# Fitting a nanobody to a bacterial monooxygenase

A threonine sits on a strand of this target, with a serine and an aspartate on either side and a patch of hydrophobic side chains nearby. The protein is an antibiotic biosynthesis monooxygenase from Pseudomonadota, and the binder is a 119-residue nanobody. All structures here are computed, and every effect on binding is a model's judgment of the interface, never a measurement.

Target sequence: MIIVAGYLTVDPGQLTTFERAIAEVVDTVRKEDGCLHYSVLAEDRERGRINVTEVWRDQAAVDTHLAQPWIKDLFARVLPLIKSTDAPIYEVVGVRERHG

Starting nanobody: QVQLQESGGGLVQAGGSLRLSCAASGILFRGNDIAWYRQTPGKQRERIAIIFFMDLIHYVDSVKGRFTISRDDAKNTMYLQMNSLIPEDTAVYYCNLRYVRGDYEEDFWGRGTQVTVSS

A model of the two together, with the target as the first chain:
């Protein structure tokens, strides 16, 4: 299991442009095989801070996702807008059940 | 103490190649945003290549296809391979690491290395 959790920062003046680009793909990403969670939402509009939380079944699911032409097109639109990231990638060894 | 040190700049003829290196101490390139910037006199420093988290890479159009950014984690060193150089590539090139953790944000910069491309 792969988790990406953290933040992106964009210029506040570019935040709406970033959000529109994400909105075009978010439903499709959430339906990808191996996508367990996908959320990219503004947390602090004045600072241009965006909360990112992604959960993928495995590295193969991540690789398939990044290889999609429509994801490459998304990156071409949004990577120029990103000033910085603080979004570590975690390799998760297991998932605990919440009920005993 | 964090230090970034560029090397590999110099004079090169148009059409030539250079490889810039940036060694880091006091901080790791891995897990941070790392970039090359360049600056010509009278202009603002321009980000030309960056490696984001998950190793996503972006180049500005003026260098795409000619320049390659890379990282060697074992040596804690970042590189910029510059091919097919043109006089417009003449600039001071800066190594950058942007450290962001929660509300804390800090840019670390090298002192820069001059690249001069003659026609």
């Amino acid at each position: 299991m792969i988790i990406v959790a953290g933040y992106l920062t964009v210029d506040p003046g570019q935040l709406t442009t970033f959000e529109r680009a994400i909105a075009e793909v978010v439903d499709t990403v959430r339906k990808e095989d191996g996508c367990l969670h996908y959320s990219v939402l503004a947390e602090d509009r004045e600072r241009g801070r965006i909360n990112v939380t992604e959960v993928w079944r495995d590295q193969a699911a991540v690789d398939t996702h990044l290889a999609q032409p429509w994801i490459k097109d998304l990156f071409a639109r949004v990577l120029p807008l990103i000033k910085s990231t603080d979004a570590p990638i975690y390799e998760v060894v297991g998932v605990r059940e919440r009920h005993g | 103490q964090v230090q970034l040190q560029e090397s590999g700049g110099g004079l090169v003829q148009a059409g030539g190649s250079l490889r810039l290196s940036c060694a880091a101490s006091g901080i790791l390139f891995r897990g941070n945003d790392i970039a090359w910037y360049r600056q010509t006199p009278g202009k603002q420093r321009e980000r030309i290549a960056i490696i984001f988290f998950m190793d996503l890479i972006h180049y500005v159009d003026s260098v795409k296809g000619r320049f390659t950014i890379s990282r060697d984690d074992a040596k804690n060193t970042m590189y910029l391979q510059m091919n097919s150089l043109i006089p417009e590539d003449t600039a001071v090139y800066y190594c950058n690491l942007r450290y962001v953790r929660g509300d804390y944000e800090e840019d670390f910069w090298g002192r820069g290395t001059q690249v001069t491309v003659s026609s």

Residues are numbered sequentially along each chain, with no antibody numbering scheme. That threonine is the target's T85. The nanobody meets its strand with CDR1 and CDR3, while CDR2 also reaches the helix bearing F75, L79 and P80. Replacements are always in the nanobody, and each trial starts from the template, the best design so far.

## 1. D33N

D33 in CDR1 rests against the target's S84 and T85, hydrogen bonding to both the backbone and side chain of T85. Does D33N leave binding intact?

Prediction: Yes, essentially untouched. Asparagine keeps the S84 contact and the bond to the T85 backbone, and the nanobody's R98 adds a hydrogen bond to S84. The negative charge seems dispensable when size and polarity are preserved. The template keeps D33.

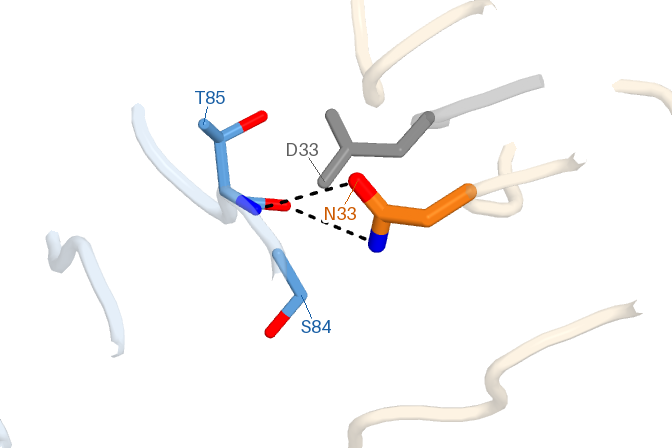
D33N beside target S84 and T85, with the old side chain gray, the new one orange and target residues blue. The close-ups each come from a single predicted structure, whose polar contacts are dashed; the discussion ignores those that don't recur across predictions.

## 2. F52Y

F52 in CDR2 lies against the target's L79, I82 and T85. What happens to affinity when F52Y is introduced?

Prediction: Affinity falls. Tyrosine keeps those neighbors and adds hydrogen bonds to the backbone of L79 and I82. Burying a hydroxyl in this greasy spot may cost more than the bonds repay, and F52 stays.

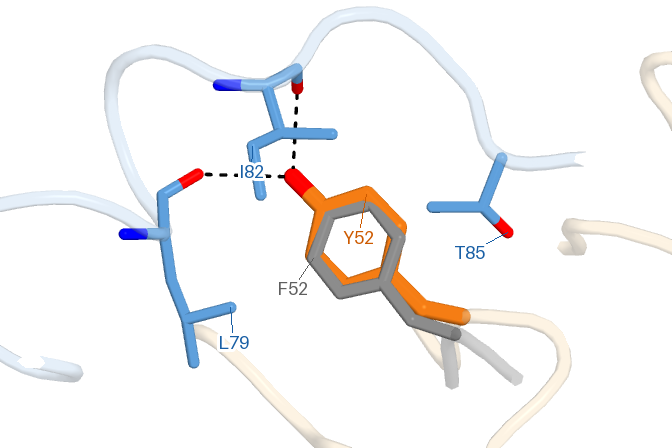
F52Y with target L79, I82 and T85.

## 3. D33E and D103N

D33 holds the target's T85, while D103 in CDR3 forms salt bridges with the target's R47 and R49. What is the net effect of D33E with D103N?

Prediction: A large loss in binding. The model can no longer place the nanobody reliably. A longer side chain may overshoot T85, and a neutral amide cannot form salt bridges, but the two effects can't be separated. Both replacements are dropped.

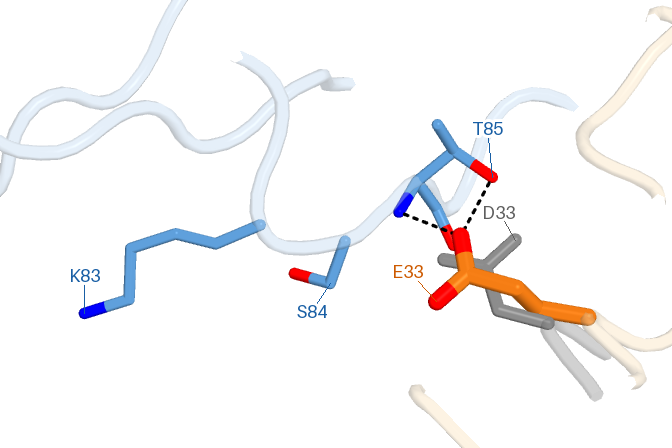
D33E with target K83, S84 and T85.

## 4. M54V

M54 in CDR2 reaches the target's V4 and I89. Does binding survive M54V?

Prediction: Yes, practically unchanged. The shorter valine still meets I89 but gives up V4, suggesting that methionine's extra reach adds little here. The template keeps M54.

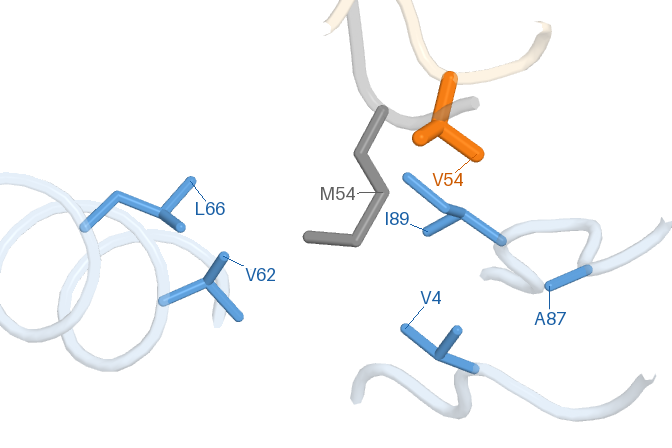
M54V with target V4, V62, L66, A87 and I89.

## 5. D33Y and F53H

D33 bonds to the target's T85, and F53 in CDR2 leans on T85 and A87. How does affinity respond to D33Y with F53H?

Prediction: Affinity falls steeply. No dependable arrangement of the complex emerges. Tyrosine may crowd the strand, histidine may be too polar for its surroundings, or both. The template is unchanged.

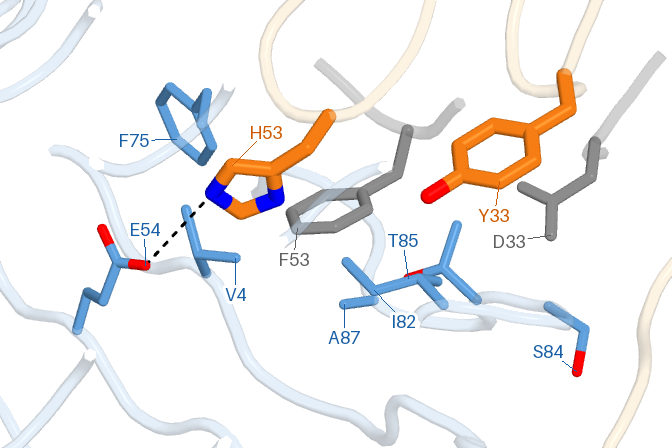
F53H and D33Y with target V4, E54, F75, I82, S84, T85 and A87.

## 6. R98K

R98 in CDR3 touches the target's S84 and hydrogen bonds to the backbone of K83. What is the net effect of R98K?

Prediction: A net gain in binding. Lysine stays against S84 but loses the hydrogen bond, so the contacts don't explain the gain. Its slimmer tip may simply fit more easily beside the strand. R98K joins the template.

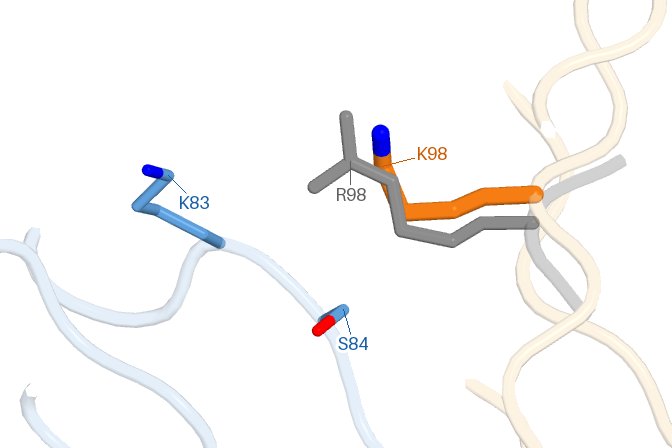
R98K with target K83 and S84.

## 7. V100H

V100 in CDR3 contacts only the target's D86. Does V100H leave binding intact?

Prediction: Yes, and it improves it. Histidine lies along S84, T85 and D86 and hydrogen bonds to S84. The nanobody's M54 loses the target's V4, but CDR3 gains hydrogen bonds: the backbones of G102 and D103 reach target R49 and R47 respectively, and E105 reaches target T9. A flat, polar ring probably suits this polar stretch better than valine does. V100H is carried forward.

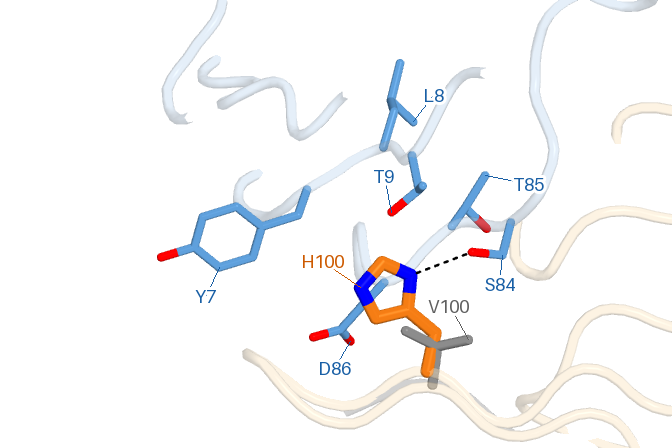
V100H with target Y7, L8, T9, S84, T85 and D86.

## 8. D103H

D103 pairs with the target's R47 and R49, and its backbone now bonds to R47 too. What happens to affinity with D103H?

Prediction: Affinity holds steady. The salt bridges go, as does the bond from the nanobody's G102 to R49. Histidine instead settles against the target's Y7 and R49 and hydrogen bonds to Y7 and E43, apparently an even trade. D103 remains.

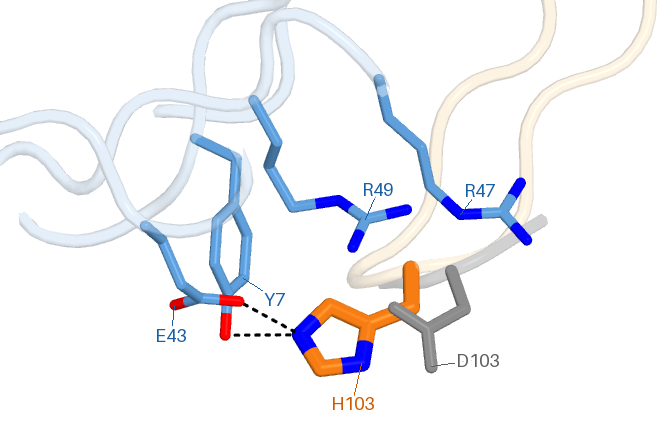
D103H with target Y7, E43, R47 and R49.

## 9. F53L and M54L

In this template, F53 touches the target's A87 and P88, and M54 touches I89. What is the net effect of F53L with M54L?

Prediction: No net effect on binding. L53 covers the target's D86, A87 and P88, while L54 meets P88 and I89. Leucines seem to offer comparable hydrophobic cover in this arrangement. Neither is adopted.

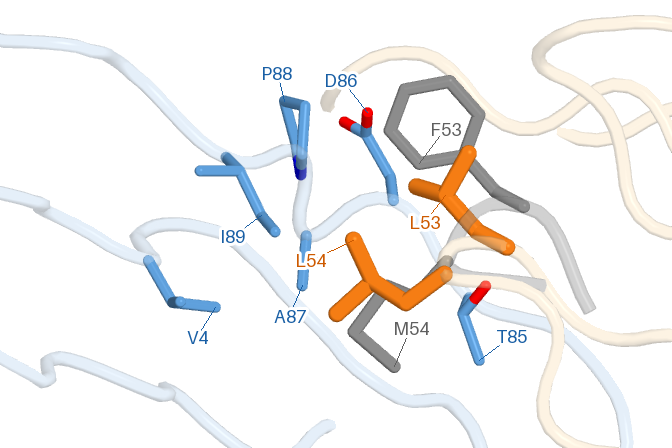
F53L and M54L with target V4, T85, D86, A87, P88 and I89.

## 10. F52L and D103A

F52 spans the target's L79, I82 and T85, and D103 engages its R47 and R49. Does F52L with D103A leave binding intact?

Prediction: No, the pair impairs it. Leucine retains only I82, and alanine merely grazes R49. Contacts thin out at both positions, so either could be responsible. The template stands.

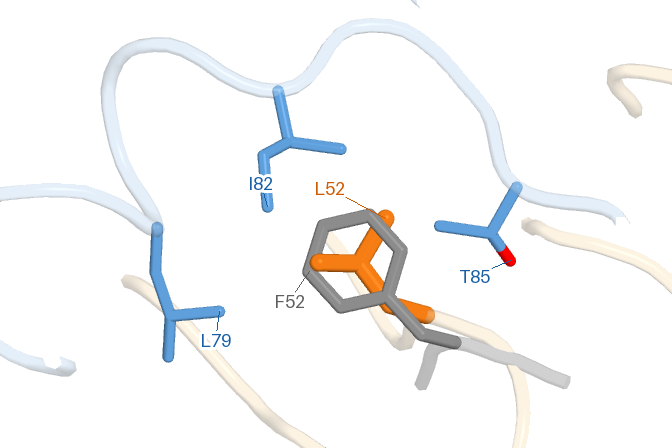
F52L with target L79, I82 and T85.

## 11. D103G

D103 supplies a negative charge opposite the target's R47 and R49. What becomes of affinity with D103G?

Prediction: Affinity drops sharply. Glycine hardly reaches R49, and other parts of CDR3 let go: H100 of target T85, G102 of R49, and E105 of T9. Unlike histidine, glycine offers nothing in exchange for the salt bridges, and its flexibility may loosen the loop. D103 stays.

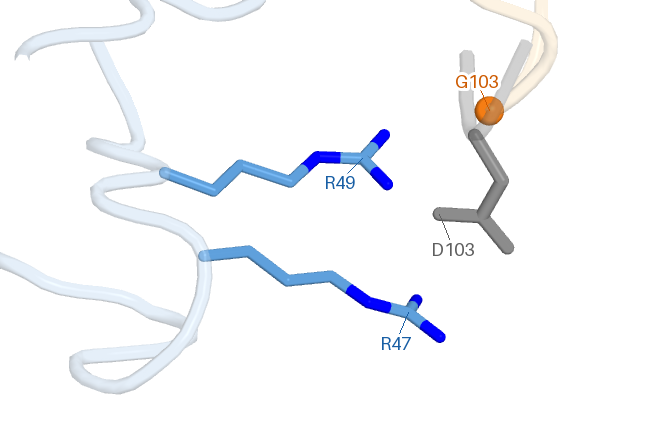
D103G with target R47 and R49.

## 12. E105S

E105 in CDR3 rests on the target's T9 and hydrogen bonds to T9 and S84. What is the net effect of E105S?

Prediction: A large loss in binding. Serine makes no lasting contact with the target. The nanobody's G102 and D103 lose their backbone bonds to the target arginines, and its D33 slips off S84. Glutamate probably acts as a tether that serine is too short to provide, and it stays.

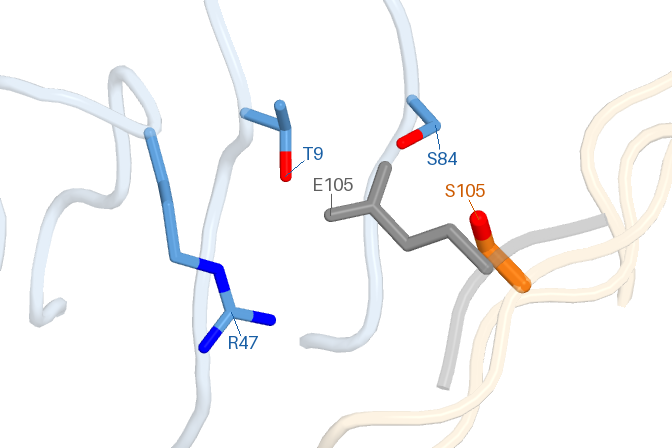
E105S with target T9, R47 and S84.

## 13. D33G and G102Y

D33 grips the target's S84 and T85, while G102 in CDR3 bonds through its backbone to the target's R49 and D86. Does binding survive D33G with G102Y?

Prediction: No, it is badly impaired. Tyrosine finds the target's Y7, E43 and R49, but the D86 bond disappears and G33 has no stable partner. The nanobody's H100 and E105 also lose target T85 and T9 respectively. The new contacts seem not to repay a weaker hold on the strand, though neither replacement can be singled out. Both are dropped.

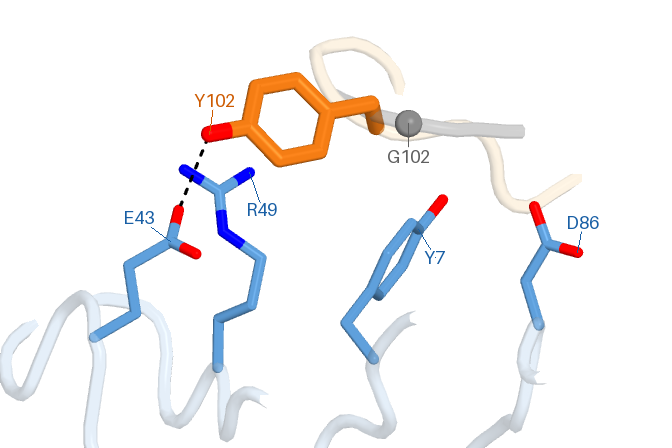
G102Y with target Y7, E43, R49 and D86.

## 14. F52I and L56Q

F52 sits against the target's L79, I82 and T85, and L56, also in CDR2, against F75 and L79. What happens to affinity when F52I and L56Q are introduced?

Prediction: Affinity rises. Isoleucine keeps L79 and I82, and glutamine keeps F75 and L79. The nanobody's F53 leaves the target's P88 for V4 and L8, and its framework R47 shifts a hydrogen bond from the backbone of target L79 to that of P80. A smaller side chain at 52 may let F53 settle deeper, but the credit belongs to the pair. Both enter the template.

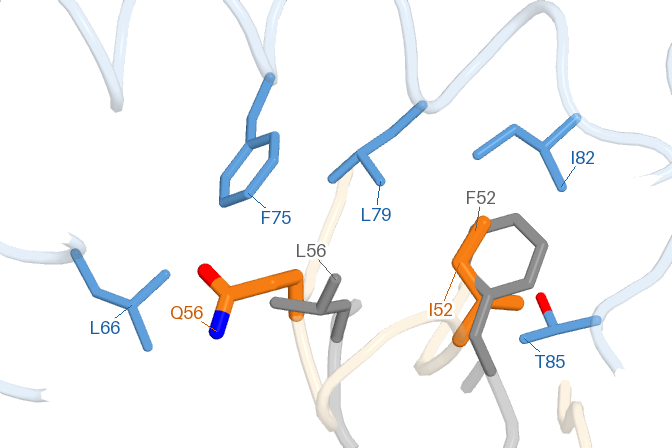
F52I and L56Q with target L66, F75, L79, I82 and T85.

## 15. I52V and G102D

I52 contacts the target's L79 and I82, and the G102 backbone bonds to the target's D86. What is the net effect of I52V with G102D?

Prediction: A large loss in binding. Aspartate gains a salt bridge with target R49, but valine trades L79 and I82 for T85, and the nanobody's F53 loses the target's V4, V52 and F75. Weaker hydrophobic packing is a plausible cause, as is placing an acid near D86. Neither replacement is kept.

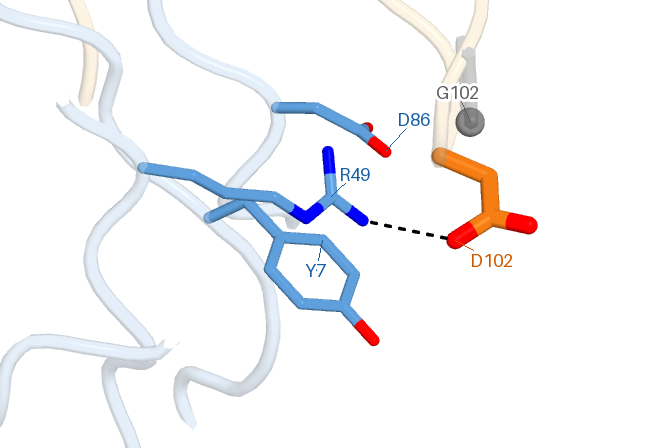
G102D with target Y7, R49 and D86.

## 16. D33V and F53M

D33 bonds to the target's T85, and F53 now nestles among the target's V4, L8, V52, F75, T85 and A87. Does D33V with F53M leave binding intact?

Prediction: No, it suffers severely. The model finds no trustworthy placement for the nanobody. Valine's side chain cannot hydrogen bond, and flexible methionine may fill the pocket less well than a ring, so both are suspects. The template is unchanged.

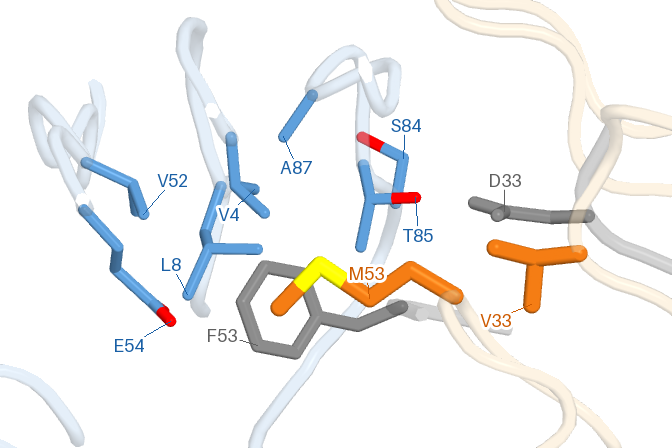
F53M and D33V with target V4, L8, V52, E54, S84, T85 and A87.

## 17. I50L

I50 in CDR2 only brushes the target's L79. How does affinity respond to I50L?

Prediction: Affinity holds steady. Leucine makes the same glancing contact, as might be expected of a similar side chain at the rim of the interface. I50 remains.

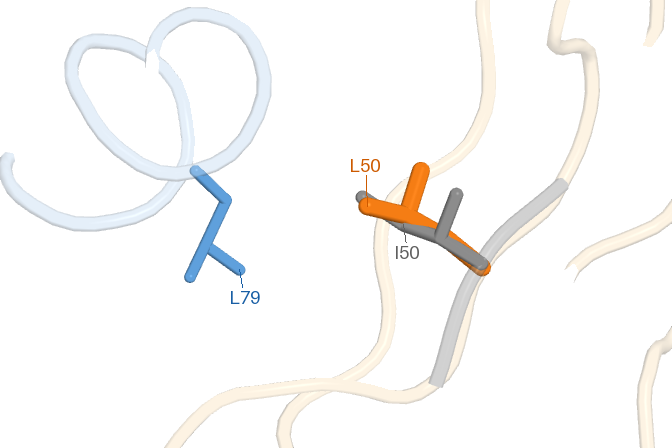
I50L with target L79.

## 18. Q56K and R101L

Q56 lies against the target's F75 and L79, while R101 in CDR3 just skims D86. What is the net effect of Q56K with R101L?

Prediction: A large loss in binding. The modelled complex becomes too uncertain to read contacts from. Lysine brings a charge to a hydrophobic helix face, and leucine removes a positive charge near D86; either might matter. Both are dropped.

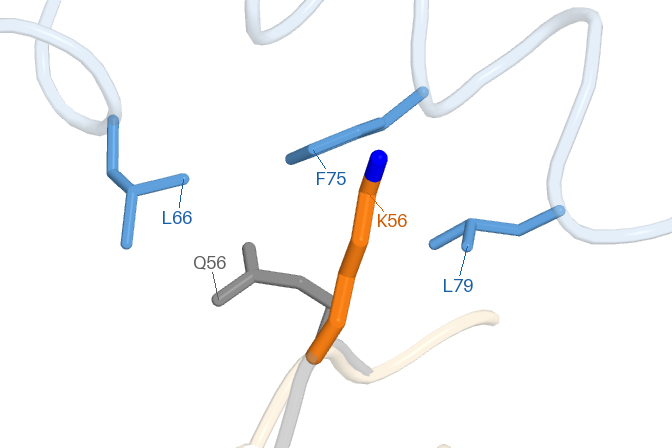
Q56K, laid onto the earlier design's pose, with target L66, F75 and L79.

## 19. F53Y and R101E

F53 occupies the pocket around the target's V4, L8, V52 and F75, and R101 sits at the edge of target D86. Does F53Y with R101E leave binding intact?

Prediction: No, the pair impairs it. Tyrosine keeps the ring's contacts and adds a hydrogen bond to the target's E54. E101 finds no steady partner, and the nanobody's E105 loses its bond to target S84. Repulsion from D86 or the cost of burying a hydroxyl could be responsible. The template stands.

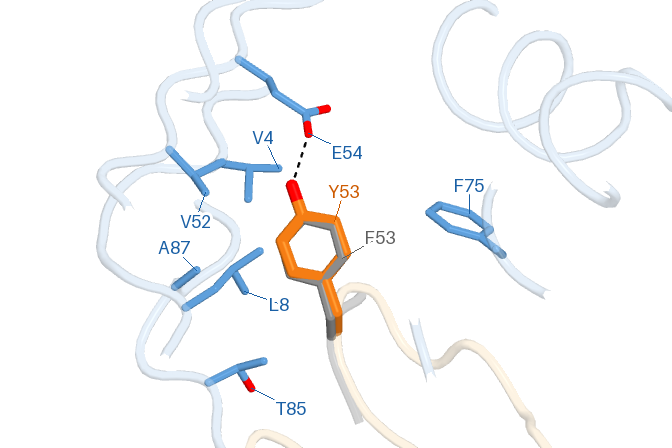
F53Y with target V4, L8, V52, E54, F75, T85 and A87.

## The best design

The best design carries F52I, L56Q, R98K and V100H. It is predicted to bind far better than the starting nanobody, and its interface is modelled with confidence.

Final nanobody: QVQLQESGGGLVQAGGSLRLSCAASGILFRGNDIAWYRQTPGKQRERIAIIIFMDQIHYVDSVKGRFTISRDDAKNTMYLQMNSLIPEDTAVYYCNLKYHRGDYEEDFWGRGTQVTVSS

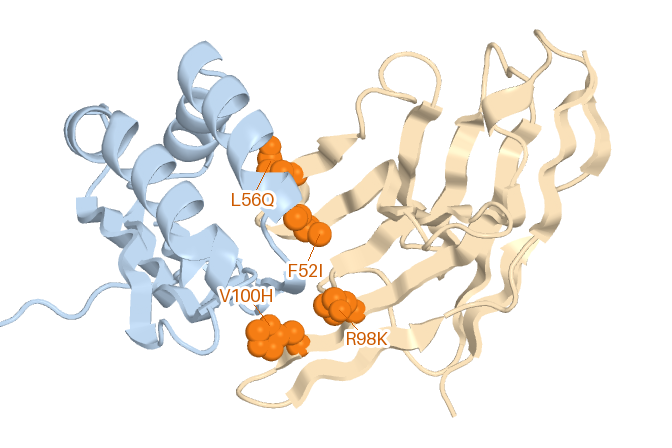
The final complex, with the target pale blue, the nanobody pale orange and side chains that differ from the start as orange spheres.

## What this target wants

Along the target's strand from K83 to D86, the predictions favor polar partners of the right size. Nanobody position 33 suits aspartate or asparagine, bonded to the T85 backbone. Lysine is preferred to arginine at 98, and histidine to valine at 100. Glutamate at 105 reaches the target's T9 and S84. Position 103 does well with aspartate facing target R49, or with a histidine that finds other partners.

On the hydrophobic side, the favored arrangement puts the nanobody's I52 against target L79 and I82, its F53 in the pocket by target V4, L8, V52 and F75, and its Q56 along the helix. The nanobody's H58 and R47 also contact the target around P80, though neither is varied. Positions 50 and 54 tolerate the hydrophobic alternatives tried.

The predictions argue against tyrosine at 52, glycine at 103 and serine at 105. Other residues at 33, and replacements of R101 or G102, also warrant caution, although they are tested only in pairs. Throughout, an added hydrogen bond or salt bridge is no guarantee of better predicted binding.